The target is a DUF3173 domain-containing protein from Lactobacillales.

Target sequence: MQSSVVTKEELIRMGFRPNQAKTILHEARQIMVKNGKKYWANPRLQVAPRAIIEDVILGIPLDKGDNDDCN

Starting antibody Fv, with each chain numbered sequentially: VH: EVQLVQSGAEVKKPGSSVKVSCKASGGTFRVLGISWVRQAPGQGLEWMGGISPLLDIINYAQKFQGRVTITADESTSTAYMELSSLRSEDTAVYYCARQMGFGWLSYFVSWGQGTLVTVSS VL: NFMLTQPHSVSESPGKTVTISCTRSSGSIDSNFVYWYQQRPGSAPTTVIYRDNKYPSGVPDRFSGSIDSSSNSASLTISGLKTEDEADYYCQSYDSELSSVVFGGGTKLTVL

Here is the predicted structure of the unmutated complex.
């Protein structure tokens, strides 16, 4: 159901401003790079791993922002 | 789920130092942000600083710059906060907390049980 | 840096609604997100996360957060008050200029 990656547009739908969304994606990719996943160092990438954004950066599921979801 | 367990209460004399530990379990320690927050008796929460081992980032609150040292040991999954030149005003419960996000997104999701540090002569 | 000012205490009867304010002293409340924490007596804080109600946790639906740009403040609203809601509540934001977390002074909620 959910893509394994997150786009800038998805973060904007959550209420982040465009530059905020860009920063979130960048930080998520940098976390992957520092964990040895060199694929994410590619400067052309416009997406980032959903698991990192949800579990490390935001602490909530993206598709559950309005729900009574537990952390 | 990440759990944080802190070292026990301490009684210290003015001018000495204290080092409080915070052992994390239930996650990958390297990717955890850990902050330190204190609470004097009857007072509010006060952020002291935080560390991200993965990013090699340490930030200190201006009030504590020069007196606080925050470190992490990945091999034991433990963060430390050391406060030097202790004064009676430093009597407080010291908490560690798992920090989510970075910068403007920063907030806390799991809290240690707290460590009472009493500074008296 | 800026301060976040909360009322020292608020009280209300069970079943009623209470609002706890959090006013930013300088700069805009809209510059960074505002988060809320509950601390029961003798316990560590627990996280209550409300930003426009877009980031729910395991917190009951009767807790909600809001931002009022005109008063430069955030609010935590608790409806259907229960005696178990009696606690201290702290708002929290971030000072980007100092790379520092800022807590409000805290509000003691009494449920009479």
């Amino acid at each position: 159901m959910q893509s394994s990656v997150v786009t800038k547009e998805e973060l904007i739908r959550m209420g982040f401003r465009p530059n905020q969304a860009k920063t979130i994606l960048h930080e998520a990719r940098q976390i992957m790079v520092k964990n040895g996943k060199k694929y994410w160092a590619n400067p052309r990438l416009q997406v980032a791993p959903r698991a990192i954004i949800e579990d490390v950066i935001l602490g909530i599921p993206l598709d559950k922002g309005d729900n009574d979801d537990c952390n | 789920e990440v759990q944080l367990v802190q070292s026990g209460a301490e009684v210290k004399k003015p001018g000495s130092s204290v080092k409080v530990s915070c052992k994390a379990s239930g996650g990958t320690f390297r990717v955890l942000g850990i902050s330190w927050v204190r609470q004097a008796p009857g007072q509010g929460l006060e952020w002291m600083g935080g560390i991200s081992p993965l990013l090699d980032i340490i930030n200190y609150a201006q009030k504590f710059q020069g007196r606080v040292t925050i470190t992490a040991d990945e091999s034991t999954s433990t963060a430390y906060m050391e406060l030097s030149s202790l004064r009676s005003e430093d009597t407080a419960v010291y908490y560690c907390a798992r920090q989510m996000g970075f910068g403007w997104l920063s907030y806390f999701v799991s809290w240690g049980q707290g460590t009472l540090v009493t500074v008296s002569s | 840096n800026f301060m976040l000012t909360q009322p020292h205490s608020v009280s209300e009867s069970p079943g009623k609604t209470v609002t706890i304010s959090c006013t930013r002293s300088s700069g805009s409340i809209d510059s960074n997100f505002v988060y809320w924490y509950q601390q029961r007596p003798g316990s560590a804080p627990t996280t209550v996360i409300y930003r426009d109600n877009k980031y729910p946790s395991g917190v009951p639906d009767r807790f909600s957060g809001s931002i009022d740009s005109s008063s430069n403040s955030a609010s935590l609203t608790i409806s259907g008050l229960k005696t178990e809601d009696e606690a201290d509540y702290y708002c929290q934001s971030y000072d980007s200029e100092l790379s520092s977390v800022v807590f409000g002074g805290g509000t003691k909620l009494t449920v009479l």

All structures and effects on binding described here were computed, not measured.

## Step 1: light-chain Y55L

Light-chain Y55L was predicted to impair binding, so the starting design remained the parent. Tyr55, in CDR-L2, had rested against target Ile60, and the leucine variant could not be placed reliably on the target. A broad aromatic ring may cover that isoleucine better than a smaller, branched side chain does.

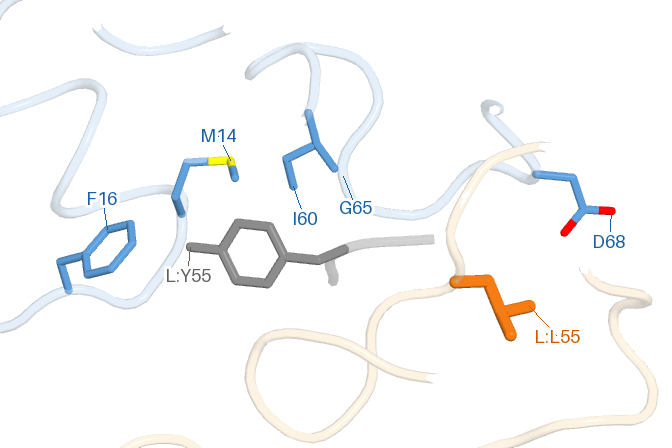
Light-chain Y55L laid onto the parent's pose, with the old side chain in gray, the new one in orange and target residues, including Met14, Phe16 and Ile60, in blue. These views use one predicted model apiece and draw its polar contacts as dashes; only those that persist from model to model count as bonds in the text.

## Step 2: heavy-chain L54P

With heavy-chain L54P, predicted affinity increased greatly, and this variant became the parent. Leu54, in CDR-H2, had touched Ile31 and Lys34 on a target helix. Proline kept only the Lys34 contact, but the pose shifted and heavy-chain Arg30 came to lie against target Asn35. Removing the leucine may have let the neighboring loops settle more favorably along the helix.

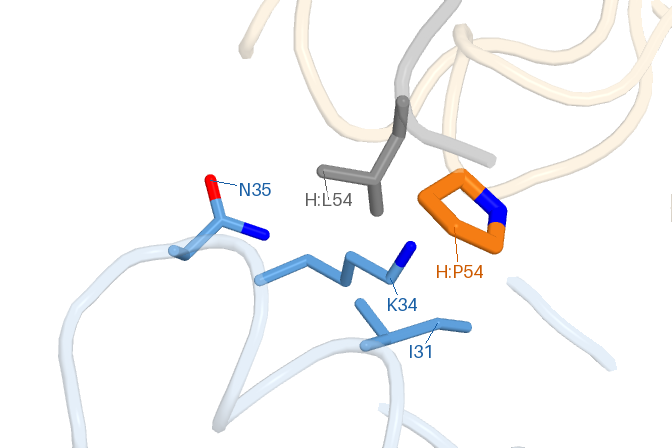
Heavy-chain L54P beside target Ile31, Lys34 and Asn35.

## Step 3: heavy-chain F102L

Predicted binding was much weaker after heavy-chain F102L, which was not kept. In the parent, Phe102 of CDR-H3 lay against target Thr23, Ile24, Glu27 and Ile57, whereas the variant had no dependable binding geometry. Leucine is still hydrophobic, but it probably lacks the reach and flat surface needed to span this patch.

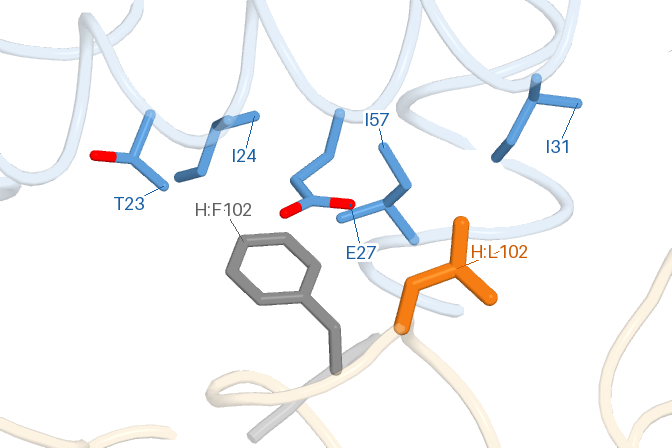
Heavy-chain F102L with target Thr23, Ile24, Glu27, Ile31 and Ile57.

## Step 4: heavy-chain L105I

Heavy-chain L105I underperformed the parent by a wide margin in silico and was dropped. Leu105, also in CDR-H3, had made hydrophobic contact with target Phe16 and Ile24. Isoleucine has the same volume but branches nearer the backbone, which might disturb that fit. The variant's placement was too uncertain to confirm this.

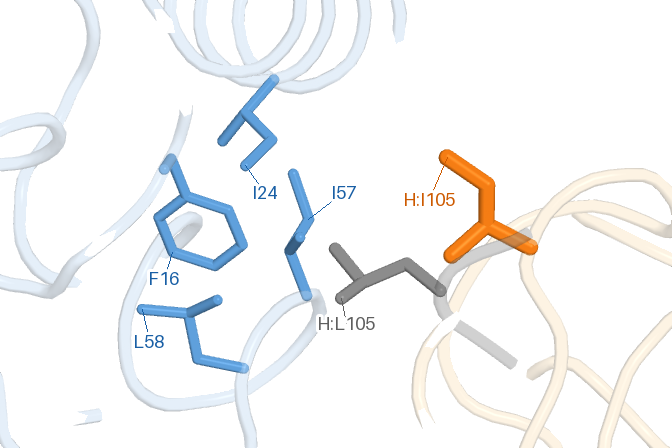
Heavy-chain L105I overlaid on the parent's pose, near target Phe16, Ile24, Ile57 and Leu58.

## Step 5: heavy-chain P54I

Heavy-chain P54I left predicted affinity essentially unchanged, and the parent kept its proline. Isoleucine preserved the contact with target Lys34 and also reached Asn35. Meanwhile, heavy-chain Arg30 traded its contact with target Asn35 for a hydrogen bond to the Lys34 backbone. Since isoleucine served about as well, the earlier gain over leucine is unlikely to have required proline's rigid ring.

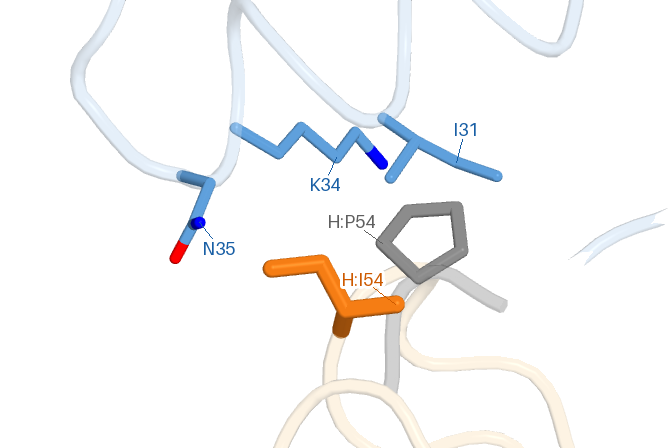
Heavy-chain P54I next to target Ile31, Lys34 and Asn35.

## Step 6: heavy-chain R30E

The charge reversal R30E, in heavy-chain CDR-H1, was predicted to impair binding severely and was discarded. Arg30 had leaned on target Asn35, and no trustworthy pose emerged with glutamate. The shorter side chain may have failed to reach Asn35, or its negative charge may have been unwelcome. This substitution could not separate the two effects.

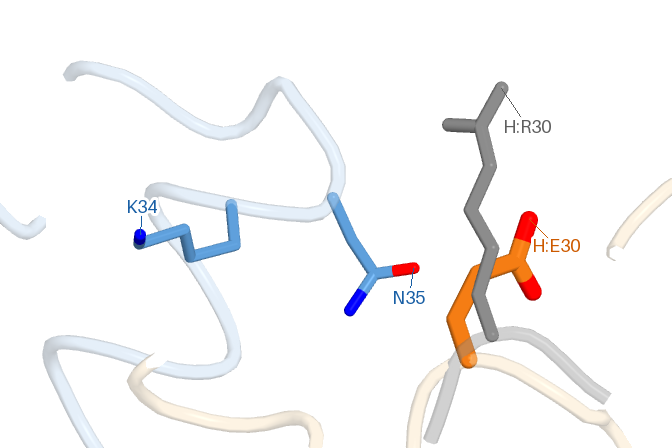
Heavy-chain R30E superimposed on the parent's pose, with target Lys34 and Asn35.

## Step 7: heavy-chain F102D

Predicted affinity decreased sharply with heavy-chain F102D, so Phe102 stayed. The ring's contacts with target Thr23, Ile24, Glu27 and Ile57 gave way to a complex that could not be modelled with confidence. Aspartate would put a negative charge beside two isoleucines and a glutamate, which is likely a poor match. Leucine had also fared badly, so losing the ring may have been damaging enough by itself.

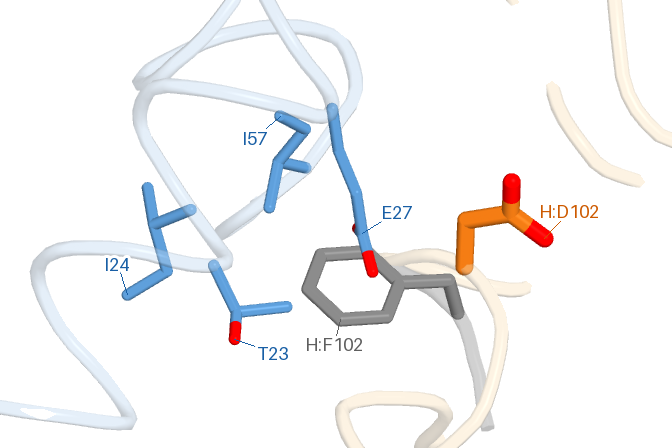
Heavy-chain F102D among target Thr23, Ile24, Glu27 and Ile57.

## Step 8: heavy-chain V31D

Heavy-chain V31D made predicted binding far weaker and was not carried forward. Val31, in CDR-H1, had made a nonpolar contact with target Val56, while the variant's position on the target was unresolved. A carboxylate is costly to strip of water, and a neighboring valine would presumably offer nothing in return.

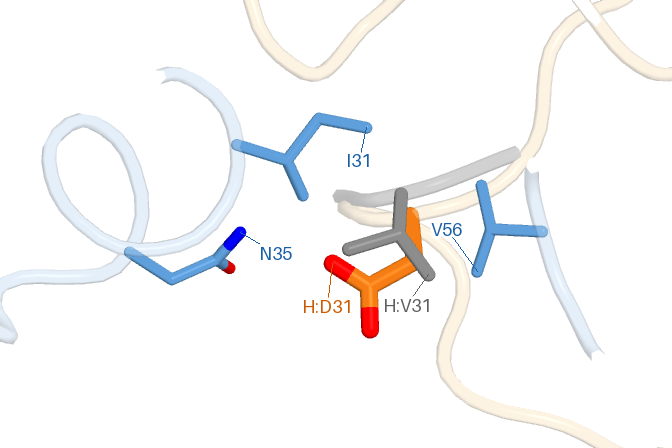
Heavy-chain V31D placed on the parent's pose, alongside target Ile31, Asn35 and Val56.

## Step 9: heavy-chain D56G

In silico, heavy-chain D56G greatly underperformed the parent, which was retained. Asp56 of CDR-H2 had formed a salt bridge with target Lys34. Glycine made no persistent contact with the target, and the pose shifted. Loss of the charge pair is the simplest explanation, although glycine may also have loosened the loop.

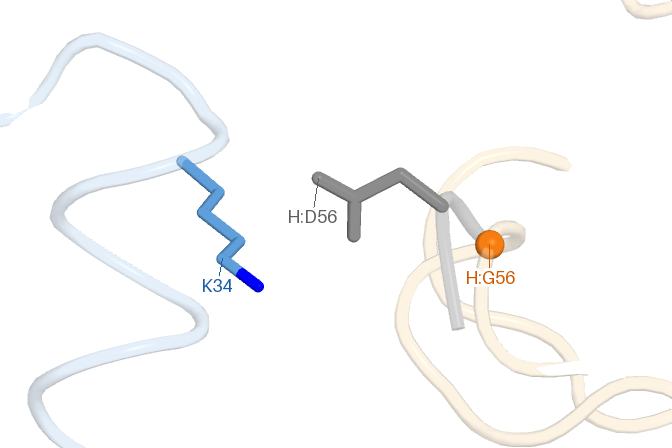
Heavy-chain D56G and target Lys34.

## Step 10: light-chain N53K

Predicted binding was about the same with light-chain N53K, and the substitution was not adopted. Neither asparagine nor lysine at this CDR-L2 position engaged the target consistently. An added charge with no steady partner would be expected to contribute little.

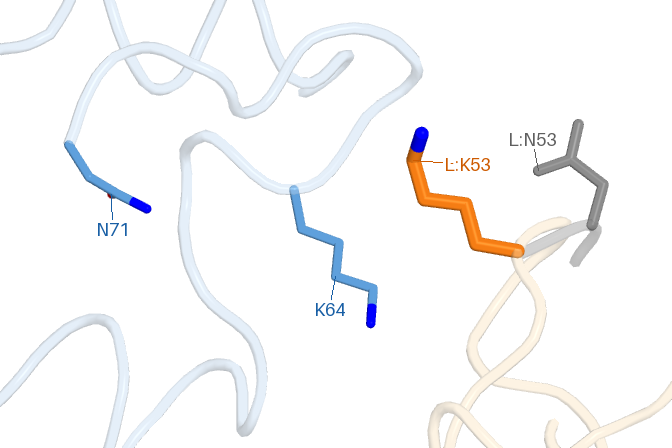
Light-chain N53K shown with target Lys64 and Asn71.

## Step 11: heavy-chain R98Q

Heavy-chain R98Q caused a large decrease in predicted affinity and was rejected. Arg98, at the base of CDR-H3, had donated a hydrogen bond to the backbone of target Asp55. No reliable arrangement was found for the variant. Glutamine can donate hydrogen bonds too, so arginine's length or positive charge probably mattered.

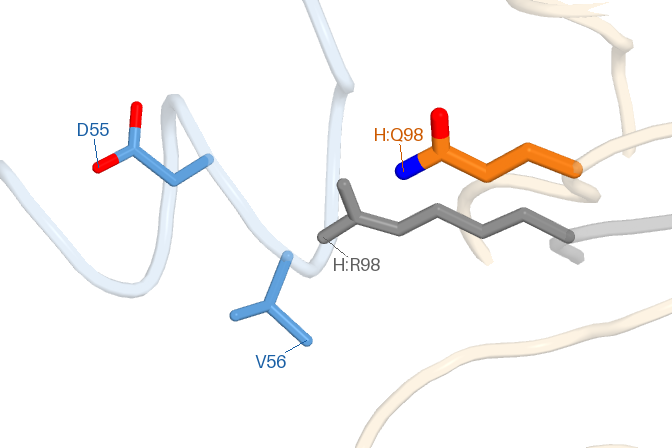
Heavy-chain R98Q near target Asp55 and Val56.

## Step 12: heavy-chain V31N

Heavy-chain V31N was predicted to improve binding, and it joined L54P in the new parent. Where valine had touched target Val56, asparagine formed a hydrogen bond with target Asn35. Heavy-chain CDR-H2 gained contacts as well: Pro53 with target Val56, Pro54 with target Asn35, and Asp56 through added packing against target Lys34.

The binder thus appeared to gain a polar interaction while keeping target Val56 covered. Asparagine is close to aspartate in size and shape, which suggests that the trouble in step 8 was the charge or the lack of a hydrogen bond donor.

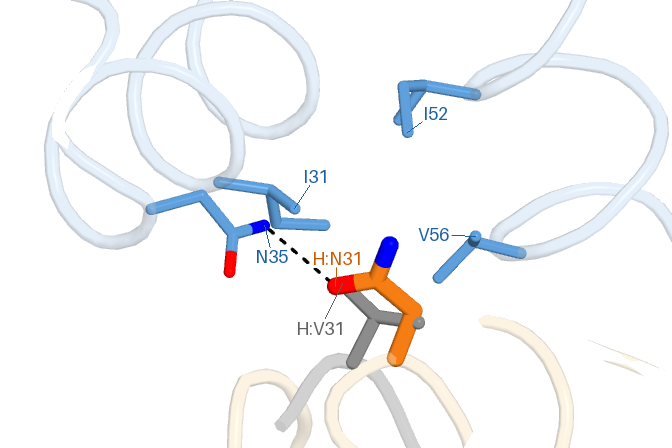
Heavy-chain V31N with target Ile31, Asn35, Ile52 and Val56.

## Step 13: heavy-chain L105W

Compared with the new parent, heavy-chain L105W gave weaker predicted binding and was set aside. Leucine had touched target Phe16 and Ile24. Tryptophan kept Phe16, lost Ile24, and lay against target Ile57 and Leu58, with hydrogen bonds to the backbone of both. Heavy-chain Met100 also reached target Leu58. These additions do not explain the decline, but losing Ile24 or accommodating the bulky ring may have cost more than they returned.

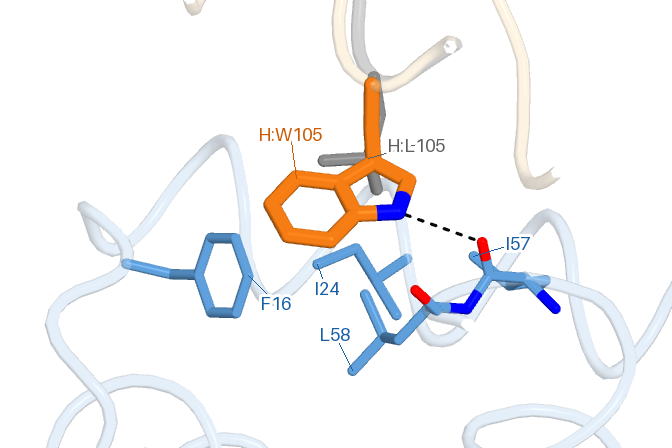
Heavy-chain L105W among target Phe16, Ile24, Ile57 and Leu58.

## Step 14: heavy-chain F102L

Heavy-chain F102L, now made in the parent carrying Asn31, was again predicted to impair binding greatly and was not kept. Phenylalanine had contacted target Thr23, Ile24, Glu27 and Ile57, but leucine retained only Glu27. Heavy-chain Trp104 also lost touch with target Thr23. This supports the idea that the ring both reaches the target's isoleucines and helps position the rest of the loop.

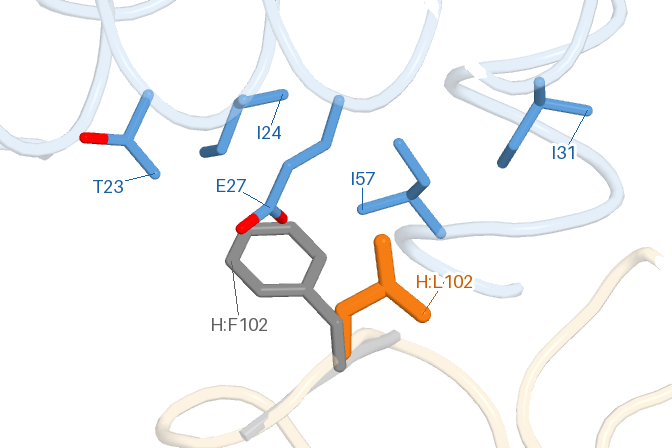
Heavy-chain F102L beside target Thr23, Ile24, Glu27, Ile31 and Ile57.

## Step 15: heavy-chain W104A

With heavy-chain W104A, predicted affinity decreased steeply, and the parent stood. Trp104 of CDR-H3 had covered target Gln20, Thr23 and Ile24. The variant adopted a different pose, in which the Ala104 backbone formed a hydrogen bond to target Glu27. A methyl group cannot replace an indole's surface, and the rearrangement suggests that tryptophan helped orient the antibody on this helix.

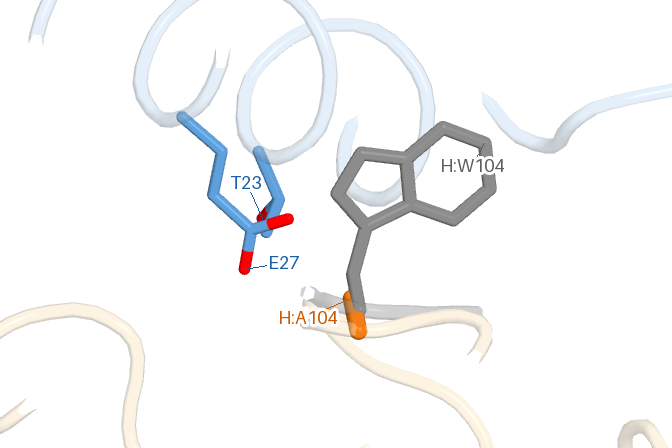
Heavy-chain W104A with the parent laid onto the variant's pose, showing target Thr23 and Glu27.

## Step 16: heavy-chain L105I

Repeated in the parent carrying Asn31, heavy-chain L105I underperformed heavily in silico and was dropped. Isoleucine kept leucine's contacts with target Phe16 and Ile24 and added Ile57, so the contacts alone do not account for the loss. Together with the tryptophan result, this suggests that the position depends on leucine's particular shape.

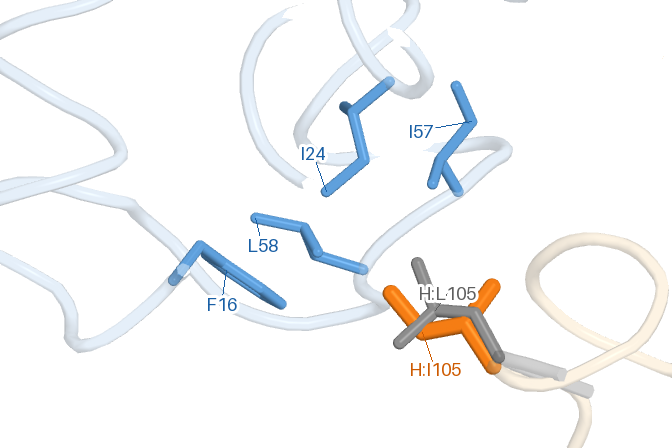
Heavy-chain L105I with target Phe16, Ile24, Ile57 and Leu58.

## The final design and what the predictions favor

The best design carried heavy-chain V31N/L54P. Its predicted binding was far stronger than that of the starting antibody, and its interface was modelled with confidence.

Final sequence: VH: EVQLVQSGAEVKKPGSSVKVSCKASGGTFRNLGISWVRQAPGQGLEWMGGISPPLDIINYAQKFQGRVTITADESTSTAYMELSSLRSEDTAVYYCARQMGFGWLSYFVSWGQGTLVTVSS VL: NFMLTQPHSVSESPGKTVTISCTRSSGSIDSNFVYWYQQRPGSAPTTVIYRDNKYPSGVPDRFSGSIDSSSNSASLTISGLKTEDEADYYCQSYDSELSSVVFGGGTKLTVL

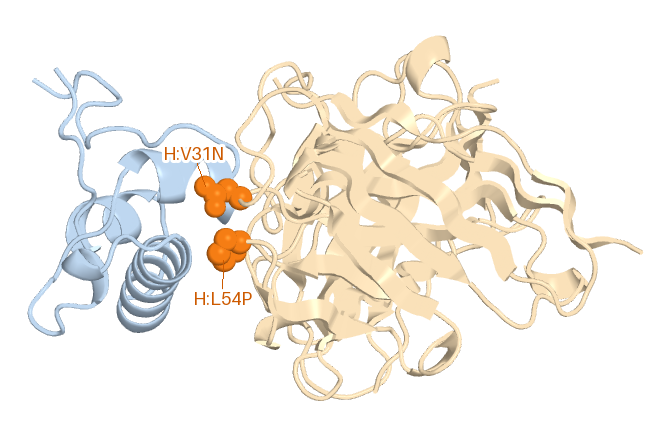
The whole final complex, with the target in pale blue, the binder in pale orange and the heavy-chain V31N/L54P side chains as orange spheres.

The predictions favor a closely fitted hydrophobic heavy-chain CDR-H3: an aromatic Phe102 against target Ile24 and Ile57, a large Trp104 over target Gln20, Thr23 and Ile24, and Leu105 against target Phe16 and Ile24. They also favor a long, positive Arg98 reaching the backbone of target Asp55. Heavy-chain Met100, Gly101 and Tyr107 engaged the target from Val56 to Gly59, though they were never varied.

Around target Lys34 and Asn35, the preferred heavy-chain partners are mostly polar: Arg30 and a neutral Asn31 to form hydrogen bonds with the asparagine, and an acidic Asp56 to pair with the lysine. At heavy-chain position 54, proline or isoleucine is favored over leucine. In the final model, light-chain Phe33 and Arg51 covered target Phe16, and light-chain Tyr50 met target Ile60. Tyrosine was preferred to leucine at light-chain position 55, although this was tested only in the starting design.

The predictions argue against shrinking the CDR-H3 aromatics, placing acids at heavy-chain positions 30, 31 or 102, and removing the charged side chains of heavy-chain Asp56 or Arg98. They also disfavor isoleucine and tryptophan at heavy-chain position 105, where touching more of the target still came with weaker predicted binding.